The target is a hemerythrin family protein from Desulfuromonadia: MALISWSDSLSVKVKQFDDQHKKLVDMVNQLFDAMKAGKGNQVMGDILKSLIQYTQTHFAAEERIMKQYGYPDFEAHKKEHNALVMQVLDLQKQFQEGKAVLTQNVMTFLRDWLSKHIQGDDKKYGVYLNGKGVS

The starting binder is an antibody Fv: VH: EVQLVESGGVLVKPGGSLKLSCAASGFTFSNYQMSWVRQTPEKRLEWVATISASGSQTYYTDDVKGRFTVSRDNARNNLFLQMSHLRSEDTGIYYCSREIGISAIDFWGRGTTLTVSS VL: DIQMTQSPTSLSVSVGETVTITCRISENTRLLLAWYQQKEGKSPQLLVYAAGRLADGVPSRFSGSGSGTQYSLKINSLQSEDFGNYYCQHNYGFALTFGGGTKVEIK

Backbone model:
């Protein structure tokens, strides 16, 4: 059973970013599966690092197109991206130091943040980009 | 106390081979991604290689691909760099490095000096 | 290709002055920028990570700032023990890239 099931409710109506969001969903699900399977800390740490690195690449791609098309809420959206990156970096540091473990609560946090970000903030830029002829 | 102690650096002729070692202590070594970073005689810092916490993923700067292999022994808390086809531009101080998150190196070893000269 | 420009290459300053070192990167680094200090004969030491987070034990006179493609390290009221080389470092796609360094000399 996947932690996050992709559905049309997550679509931002821009294929590039739907594809990238699906990849993020897959990575969060991989981390959840590793946690359920009792994988060692180094395996889960590797998956978490890959997730964080891809999140960076994804956010950079979103910000690039928002700036290219003059998205009015660009600075607010970028600020939210920076806040998320800081949250997951703090989690990773705590995990490395033995101060946190991947638990159901941590996985719920990652699920909720990703879904809320996509459905709230990312859908707004999707509507804007569609108005500019991007889909 | 976190300690990273490199060894194995010597004078080697061009084309030679060498294996560097790093003994880690004072932390849970297997929780951390580790890197090798070298410092040239001109004091430039150059990333060489990175190995994931499990050892399943390795990354190399383009200059060293095919010549260097990074590896780790999590049971013995050791990081290694196997080098071959050494060139004069490989000369420098090689640091064993512990990565924090995906953004920084929070602990550097004392370094081991490699000189590649005829 | 990621271009990374650190400036200035050297500074000659007096104790008590405020110093700013700048790092420009050709691509958005998303706050994955760190600053290191290397004193003569020593290994580098982390000062700042994630663009603005001070590493443990680093004096509060050091601060990092910036976003996107431009980042700065600031040393308020420079002390005699602060001389040495300073490096920025960026992580992009699992590759680490270091700036060319800034030599800070006490006048």
């Amino acid at each position: 059973m996947a932690l996050i099931s992709w559905s049309d409710s997550l679509s931002v109506k821009v294929k590039q970013f739907d594809d990238q969001h699906k990849k993020l969903v897959d990575m969060v699900n991989q981390l959840f599966d590793a946690m359920k399977a009792g994988k060692g800390n180094q395996v889960m740490g590797d998956i978490l690092k890959s997730l964080i690195q891809y999140t960076q690449t994804h956010f950079a791609a979103e910000e690039r197109i928002m700036k290219q098309y003059g998205y009015p809420d660009f600075e607010a959206h970028k600020k939210e991206h920076n806040a998320l990156v800081m949250q997951v970096l703090d989690l990773q540091k705590q995990f490395q130091e033995g101060k946190a473990v991947l638990t159901q609560n941590v996985m719920t946090f990652l699920r909720d943040w990703l879904s809320k970000h996509i459905q709230g903030d990312d859908k707004k830029y999707g509507v804007y980009l569609n108005g500019k002829g991007v889909s | 106390e976190v300690q990273l102690v490199e060894s194995g650096g010597v004078l080697v002729k061009p084309g030679g081979s060498l294996k560097l070692s790093c003994a880690a202590s004072g932390f849970t070594f297997s929780n951390y991604q580790m890197s090798w970073v070298r410092q040239t005689p001109e004091k430039r810092l150059e990333w060489v290689a990175t190995i994931s916490a499990s050892g399943s993923q390795t990354y190399y700067t383009d200059d060293v691909k095919g010549r260097f292999t990074v590896s780790r022994d999590n049971a013995r808390n050791n990081l290694f760099l196997q080098m071959s086809h050494l060139r004069s531009e490989d000369t420098g101080i090689y640091y064993c490095s512990r990565e924090i998150g995906i953004s920084a190196i929070d602990f550097w070893g004392r370094g081991t000096t490699l000189t590649v000269s005829s | 290709d990621i271009q990374m420009t650190q400036s200035p290459t050297s500074l000659s300053v007096s104790v008590g002055e405020t110093v700013t070192i700048t790092c420009r990167i050709s691509e958005n680094t998303r706050l994955l920028l760190a600053w290191y200090q290397q004193k003569e004969g020593k290994s580098p030491q982390l000062l700042v990570y994630a663009a603005g987070r001070l590493a443990d034990g680093v004096p509060s006179r050091f601060s990092g700032s910036g976003s996107g493609t431009q980042y700065s390290l600031k040393i308020n009221s420079l002390q005699s023990e602060d001389f040495g080389n300073y490096y920025c470092q960026h992580n992009y796609g699992f590759a680490l890239t270091f700036g060319g360094g800034t030599k800070v000399e006490i006048k």

The site is almost entirely helical. The heavy chain meets target Asp46, Lys49 and Gln96, while the light chain covers target Gln56, Glu63, Met86 and Asp90. Residues are numbered sequentially along each chain. All structures, and the effects of all mutations, are computed rather than measured. Each variant is compared with the parent sequence, the best design up to that point.

## Heavy-chain Ser52Tyr

Heavy-chain Ser52, in CDR-H2, hydrogen-bonds to target Asp46. With Ser52Tyr, the binder is predicted to bind more strongly than the parent sequence, and the mutation is kept. The tyrosine lies against target Asp46 and Lys49 and hydrogen-bonds to Ser50. Its greater reach and surface probably outweigh the lost serine bond.

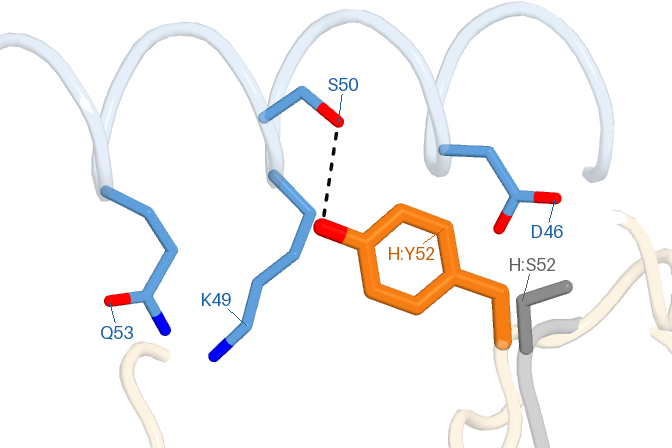
Heavy-chain Ser52Tyr, with the old side chain gray, the new one orange, and target Asp46, Lys49 and Ser50 blue. Only one of the repeated predictions is pictured each time, with dashes for its possible hydrogen bonds; the text goes by what most predictions agree on, which may be fewer bonds.

## Light-chain Arg30Ser + Tyr92Asp

Light-chain Arg30 forms a salt bridge with target Glu63 and touches Phe59, Ala60 and Val85. Light-chain Tyr92 touches target Ala60 and hydrogen-bonds to Arg64. What the pair does to predicted binding is weaken it greatly, so it is dropped. Both shorter side chains only graze the target, suggesting that too much contact is lost, though neither mutation can be blamed alone.

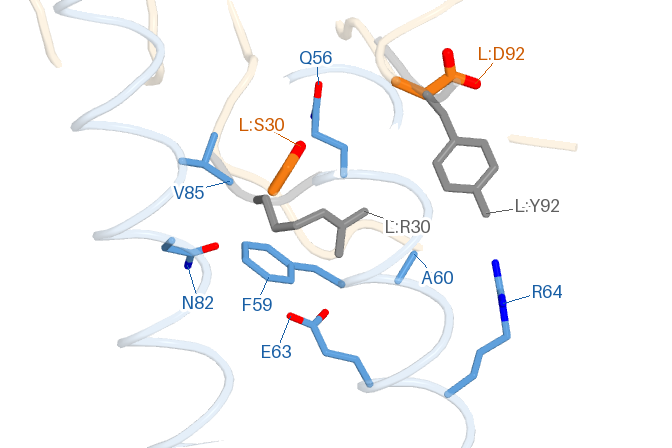
Light-chain Arg30Ser + Tyr92Asp, with target Phe59, Ala60, Glu63 and Arg64.

## Light-chain Arg53Ile

Light-chain Arg53, in CDR-L2, makes a salt bridge with target Asp90. Once Arg53Ile is in the sequence, affinity is expected to be much lower, and arginine stays. Isoleucine merely brushes target Met86 and cannot pair with a carboxylate, so the salt bridge appears important.

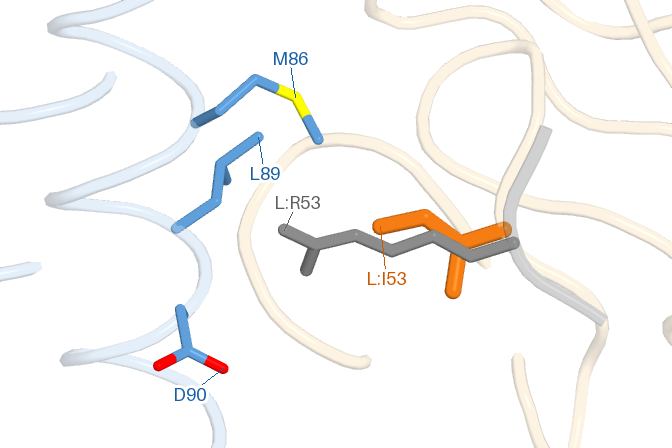
Light-chain Arg53Ile beside target Met86, Leu89 and Asp90.

## Heavy-chain Tyr32Leu + Gln57Asp

Heavy-chain Tyr32 rests on target Gln96 and hydrogen-bonds to its backbone, while heavy-chain Gln57 has no consistent contact. The variant shows far poorer predicted binding and is discarded. Leucine still touches target Gln96, but heavy-chain positions 31, 32 and 99 lose their hydrogen bonds to it. That loss is a plausible cause, although the aspartate, also out of contact, could contribute through its charge.

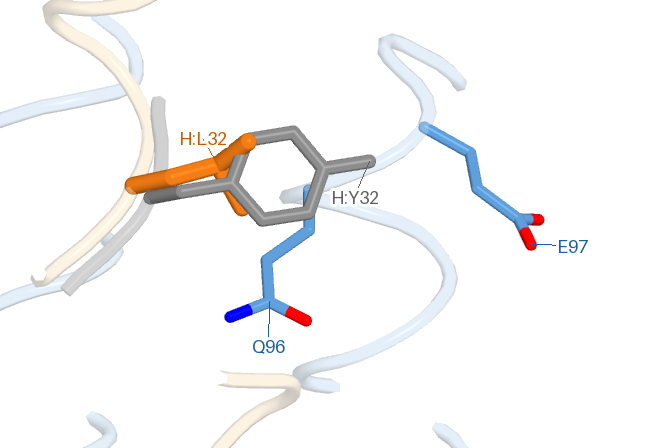
Heavy-chain Tyr32Leu beside target Gln96 and Glu97.

## Heavy-chain Gly101Gln

Heavy-chain Gly101, in CDR-H3, hydrogen-bonds through its backbone to target Gln96. Gly101Gln yields a binder modelled to grip less firmly, so glycine remains. Glutamine keeps that bond, touches target Leu89 and hydrogen-bonds to its backbone. These contacts do not explain the decline; perhaps the loop needs glycine's backbone freedom.

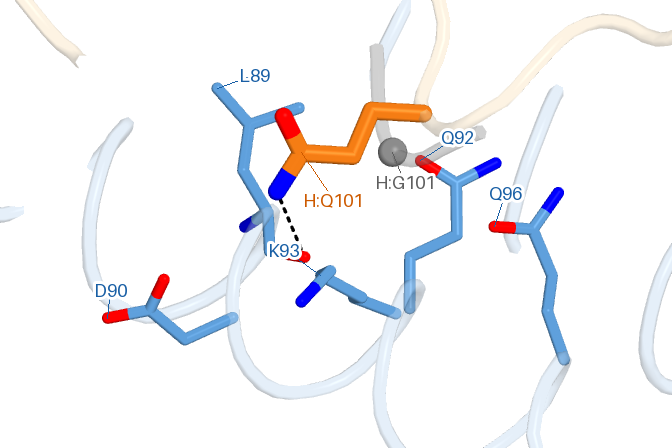
Heavy-chain Gly101Gln among target Leu89, Gln92, Lys93 and Gln96.

## Heavy-chain Gln33Tyr + light-chain Leu32Asn

Heavy-chain Gln33 lies against target Lys49, and light-chain Leu32 against target Val85. With both mutated, the binder is predicted to bind far more weakly, and the parent sequence stands. The variant cannot be placed reliably on the target, so its contacts are unknown. Crowding by tyrosine or the loss of leucine's nonpolar contact could each be responsible.

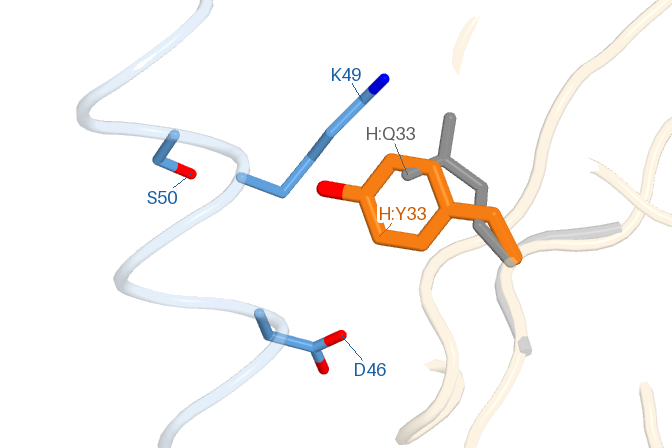
Heavy-chain Gln33Tyr laid onto the parent's pose, near target Asp46, Lys49 and Ser50.

## Heavy-chain Gln33Glu

Heavy-chain Gln33, still touching target Lys49, now becomes glutamate, similar in shape but negatively charged. What Gln33Glu does to computed binding is strengthen it, and it joins the parent sequence. Glutamate adds a salt bridge to target Lys49 and a hydrogen bond to Gln96, while heavy-chain Gln57 gains a bond to target Ser50. These gains apparently outweigh repulsion from nearby target Asp46.

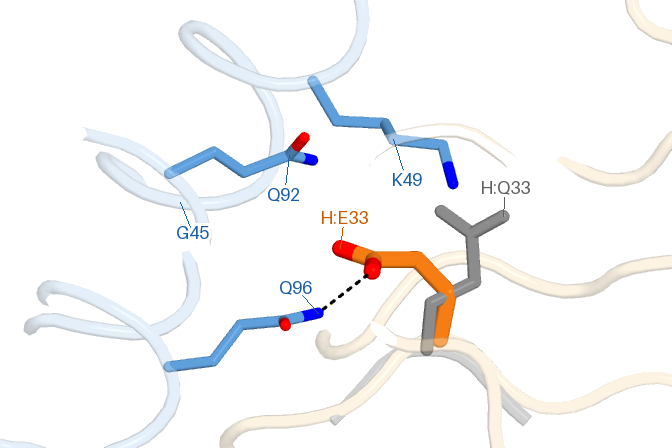
Heavy-chain Gln33Glu with target Lys49, Gln92 and Gln96.

## Heavy-chain Ile100Leu

Heavy-chain Ile100, in CDR-H3, sits against target Lys93. Once Ile100Leu is in place, predicted affinity is higher, and the mutation is carried forward. Leucine touches the same lysine, and the new contacts arise elsewhere: light-chain Leu32, Asn91 and Tyr92 reach target Leu89, Gln53 and Thr57, respectively. The different branching may let the whole Fv settle more closely.

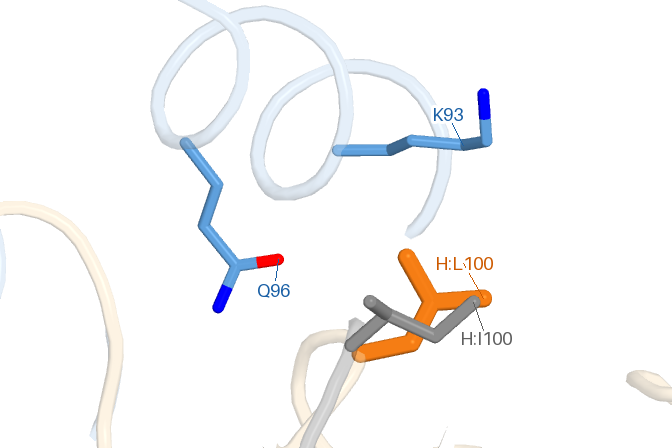
Heavy-chain Ile100Leu beside target Lys93 and Gln96.

## Light-chain Leu31Tyr

Light-chain Leu31, in CDR-L1, contacts target Asn82 and Met86. The Leu31Tyr variant shows poorer modelled binding and is set aside. Tyrosine keeps target Asn82 but loses Met86, and light-chain Leu32 leaves target Val85. The lost nonpolar contact probably costs more than a new backbone bond from light-chain Gly93 to target Gln53 returns.

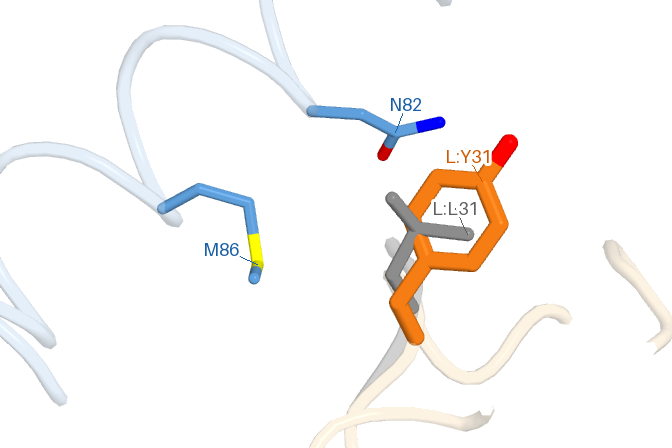
Light-chain Leu31Tyr beside target Asn82 and Met86.

## Heavy-chain Glu33Asp

Heavy-chain Glu33 links target Lys49 and Gln96. Glu33Asp yields a binder expected to hold the target much less firmly, so glutamate stays. Aspartate, a methylene shorter, keeps the salt bridge and remains near target Asp46, but loses the bond to Gln96. Some contacts elsewhere also disappear. Reach seems to matter here as well as charge.

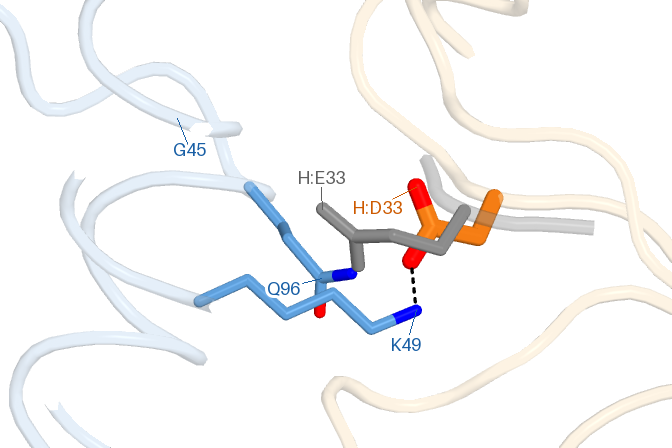
Heavy-chain Glu33Asp with target Gly45, Lys49 and Gln96.

## Heavy-chain Tyr52Ser + light-chain Asn91Ser

Heavy-chain Tyr52 contacts target Asp46, Lys49 and Ser50. Light-chain Asn91 hydrogen-bonds to target Gln53 and, through its backbone, Gln56. With both serines, the binder is computed to bind far more weakly, and neither is kept. Heavy-chain Ser52 only skims target Asp46, and light-chain Ser91 makes no lasting contact. The earlier Ser52Tyr result suggests that losing the ring explains part of the drop.

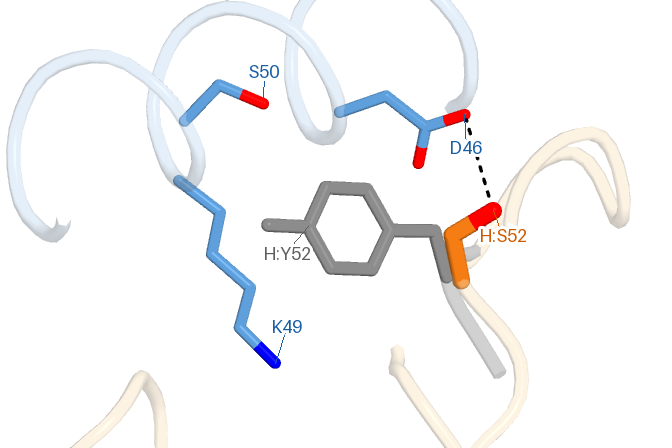
Heavy-chain Tyr52Ser beside target Asp46, Lys49 and Ser50.

## Heavy-chain Glu33Lys + light-chain Arg53His

Heavy-chain Glu33 pairs with target Lys49, and light-chain Arg53 with target Asp90. The predicted effect of these mutations is to weaken binding sharply, and both are rejected. No dependable binding arrangement emerges. Lysine would face another positive charge, and histidine is shorter than arginine and mostly neutral, so both salt bridges probably fail.

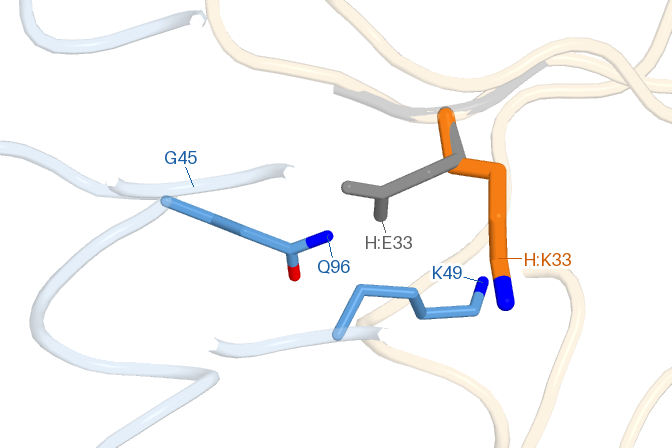
Heavy-chain Glu33Lys laid onto the parent's pose, near target Gly45, Lys49 and Gln96.

## Heavy-chain Glu99Pro + light-chain Arg53Gln

Heavy-chain Glu99 forms a salt bridge with target Lys49 and a backbone hydrogen bond to Gln96, while light-chain Arg53 pairs with target Asp90. Once both are mutated, expected affinity is much lower, and the parent sequence is retained. Neither replacement stays in contact, and heavy-chain Gly101 loses its bond to target Gln96. The missing charge pairs are likely contributors, and proline may also distort CDR-H3.

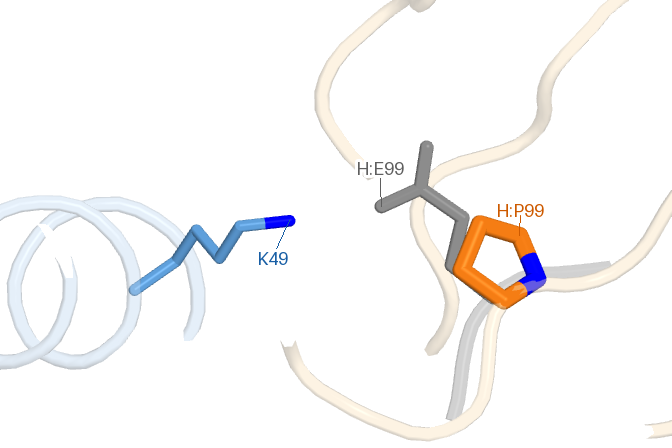
Heavy-chain Glu99Pro near target Lys49.

## Heavy-chain Ala53Gln + light-chain Arg30Leu

Heavy-chain Ala53 touches target Gln42 and bonds through its backbone to Asp46. Light-chain Arg30 lies on target Gln56, Phe59 and Ala60 and pairs with Glu63. The variant shows better predicted binding, and both mutations are kept.

Glutamine preserves alanine's contacts and adds target Gly45. Leucine gives up the salt bridge but keeps the packing and adds target Val85. Heavy-chain Ser30 and light-chain Thr29 gain hydrogen bonds to target Gln42 and Gln56, respectively. A closer fit at either site could explain the gain.

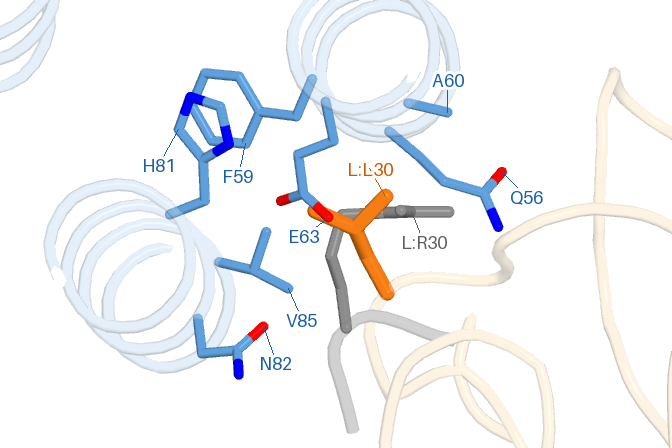
Light-chain Arg30Leu among target Gln56, Phe59, Ala60, Glu63 and Val85.

## What the target wants

The best design carries heavy-chain Gln33Glu + Ser52Tyr + Ala53Gln + Ile100Leu and light-chain Arg30Leu. It is predicted to bind far better than the starting design, with a confidently modelled interface.

Its sequence is: VH: EVQLVESGGVLVKPGGSLKLSCAASGFTFSNYEMSWVRQTPEKRLEWVATIYQSGSQTYYTDDVKGRFTVSRDNARNNLFLQMSHLRSEDTGIYYCSRELGISAIDFWGRGTTLTVSS VL: DIQMTQSPTSLSVSVGETVTITCRISENTLLLLAWYQQKEGKSPQLLVYAAGRLADGVPSRFSGSGSGTQYSLKINSLQSEDFGNYYCQHNYGFALTFGGGTKVEIK

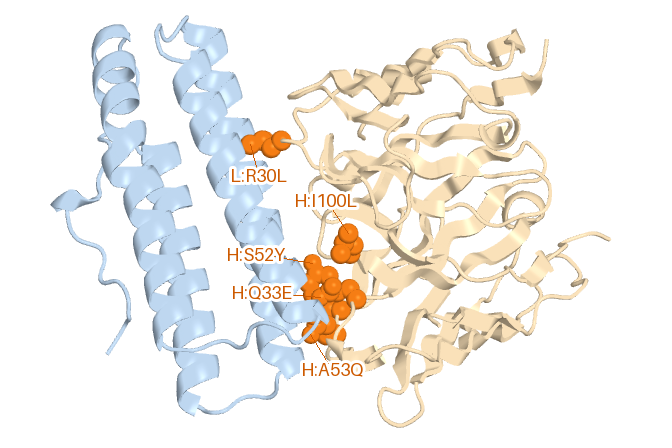
The final complex, with the target pale blue, the binder pale orange and the mutated side chains as orange spheres.

The predictions favor opposite charges with enough reach: glutamate at heavy-chain 33 for target Lys49, and arginine at light-chain 53 for target Asp90. They also favor tyrosine at heavy-chain 52, leucine at heavy-chain 100, glycine at heavy-chain 101, and leucine at light-chain 31 against target Met86.

Less directly, paired mutations support glutamine at heavy-chain 53, leucine at light-chain 30, and keeping heavy-chain Tyr32 and Glu99 bonded to target Gln96. The predictions argue against shortening or neutralizing the partners of target Lys49 and Asp90, shrinking well-packed side chains to small polar ones, and assuming that a larger residue or an extra contact must help.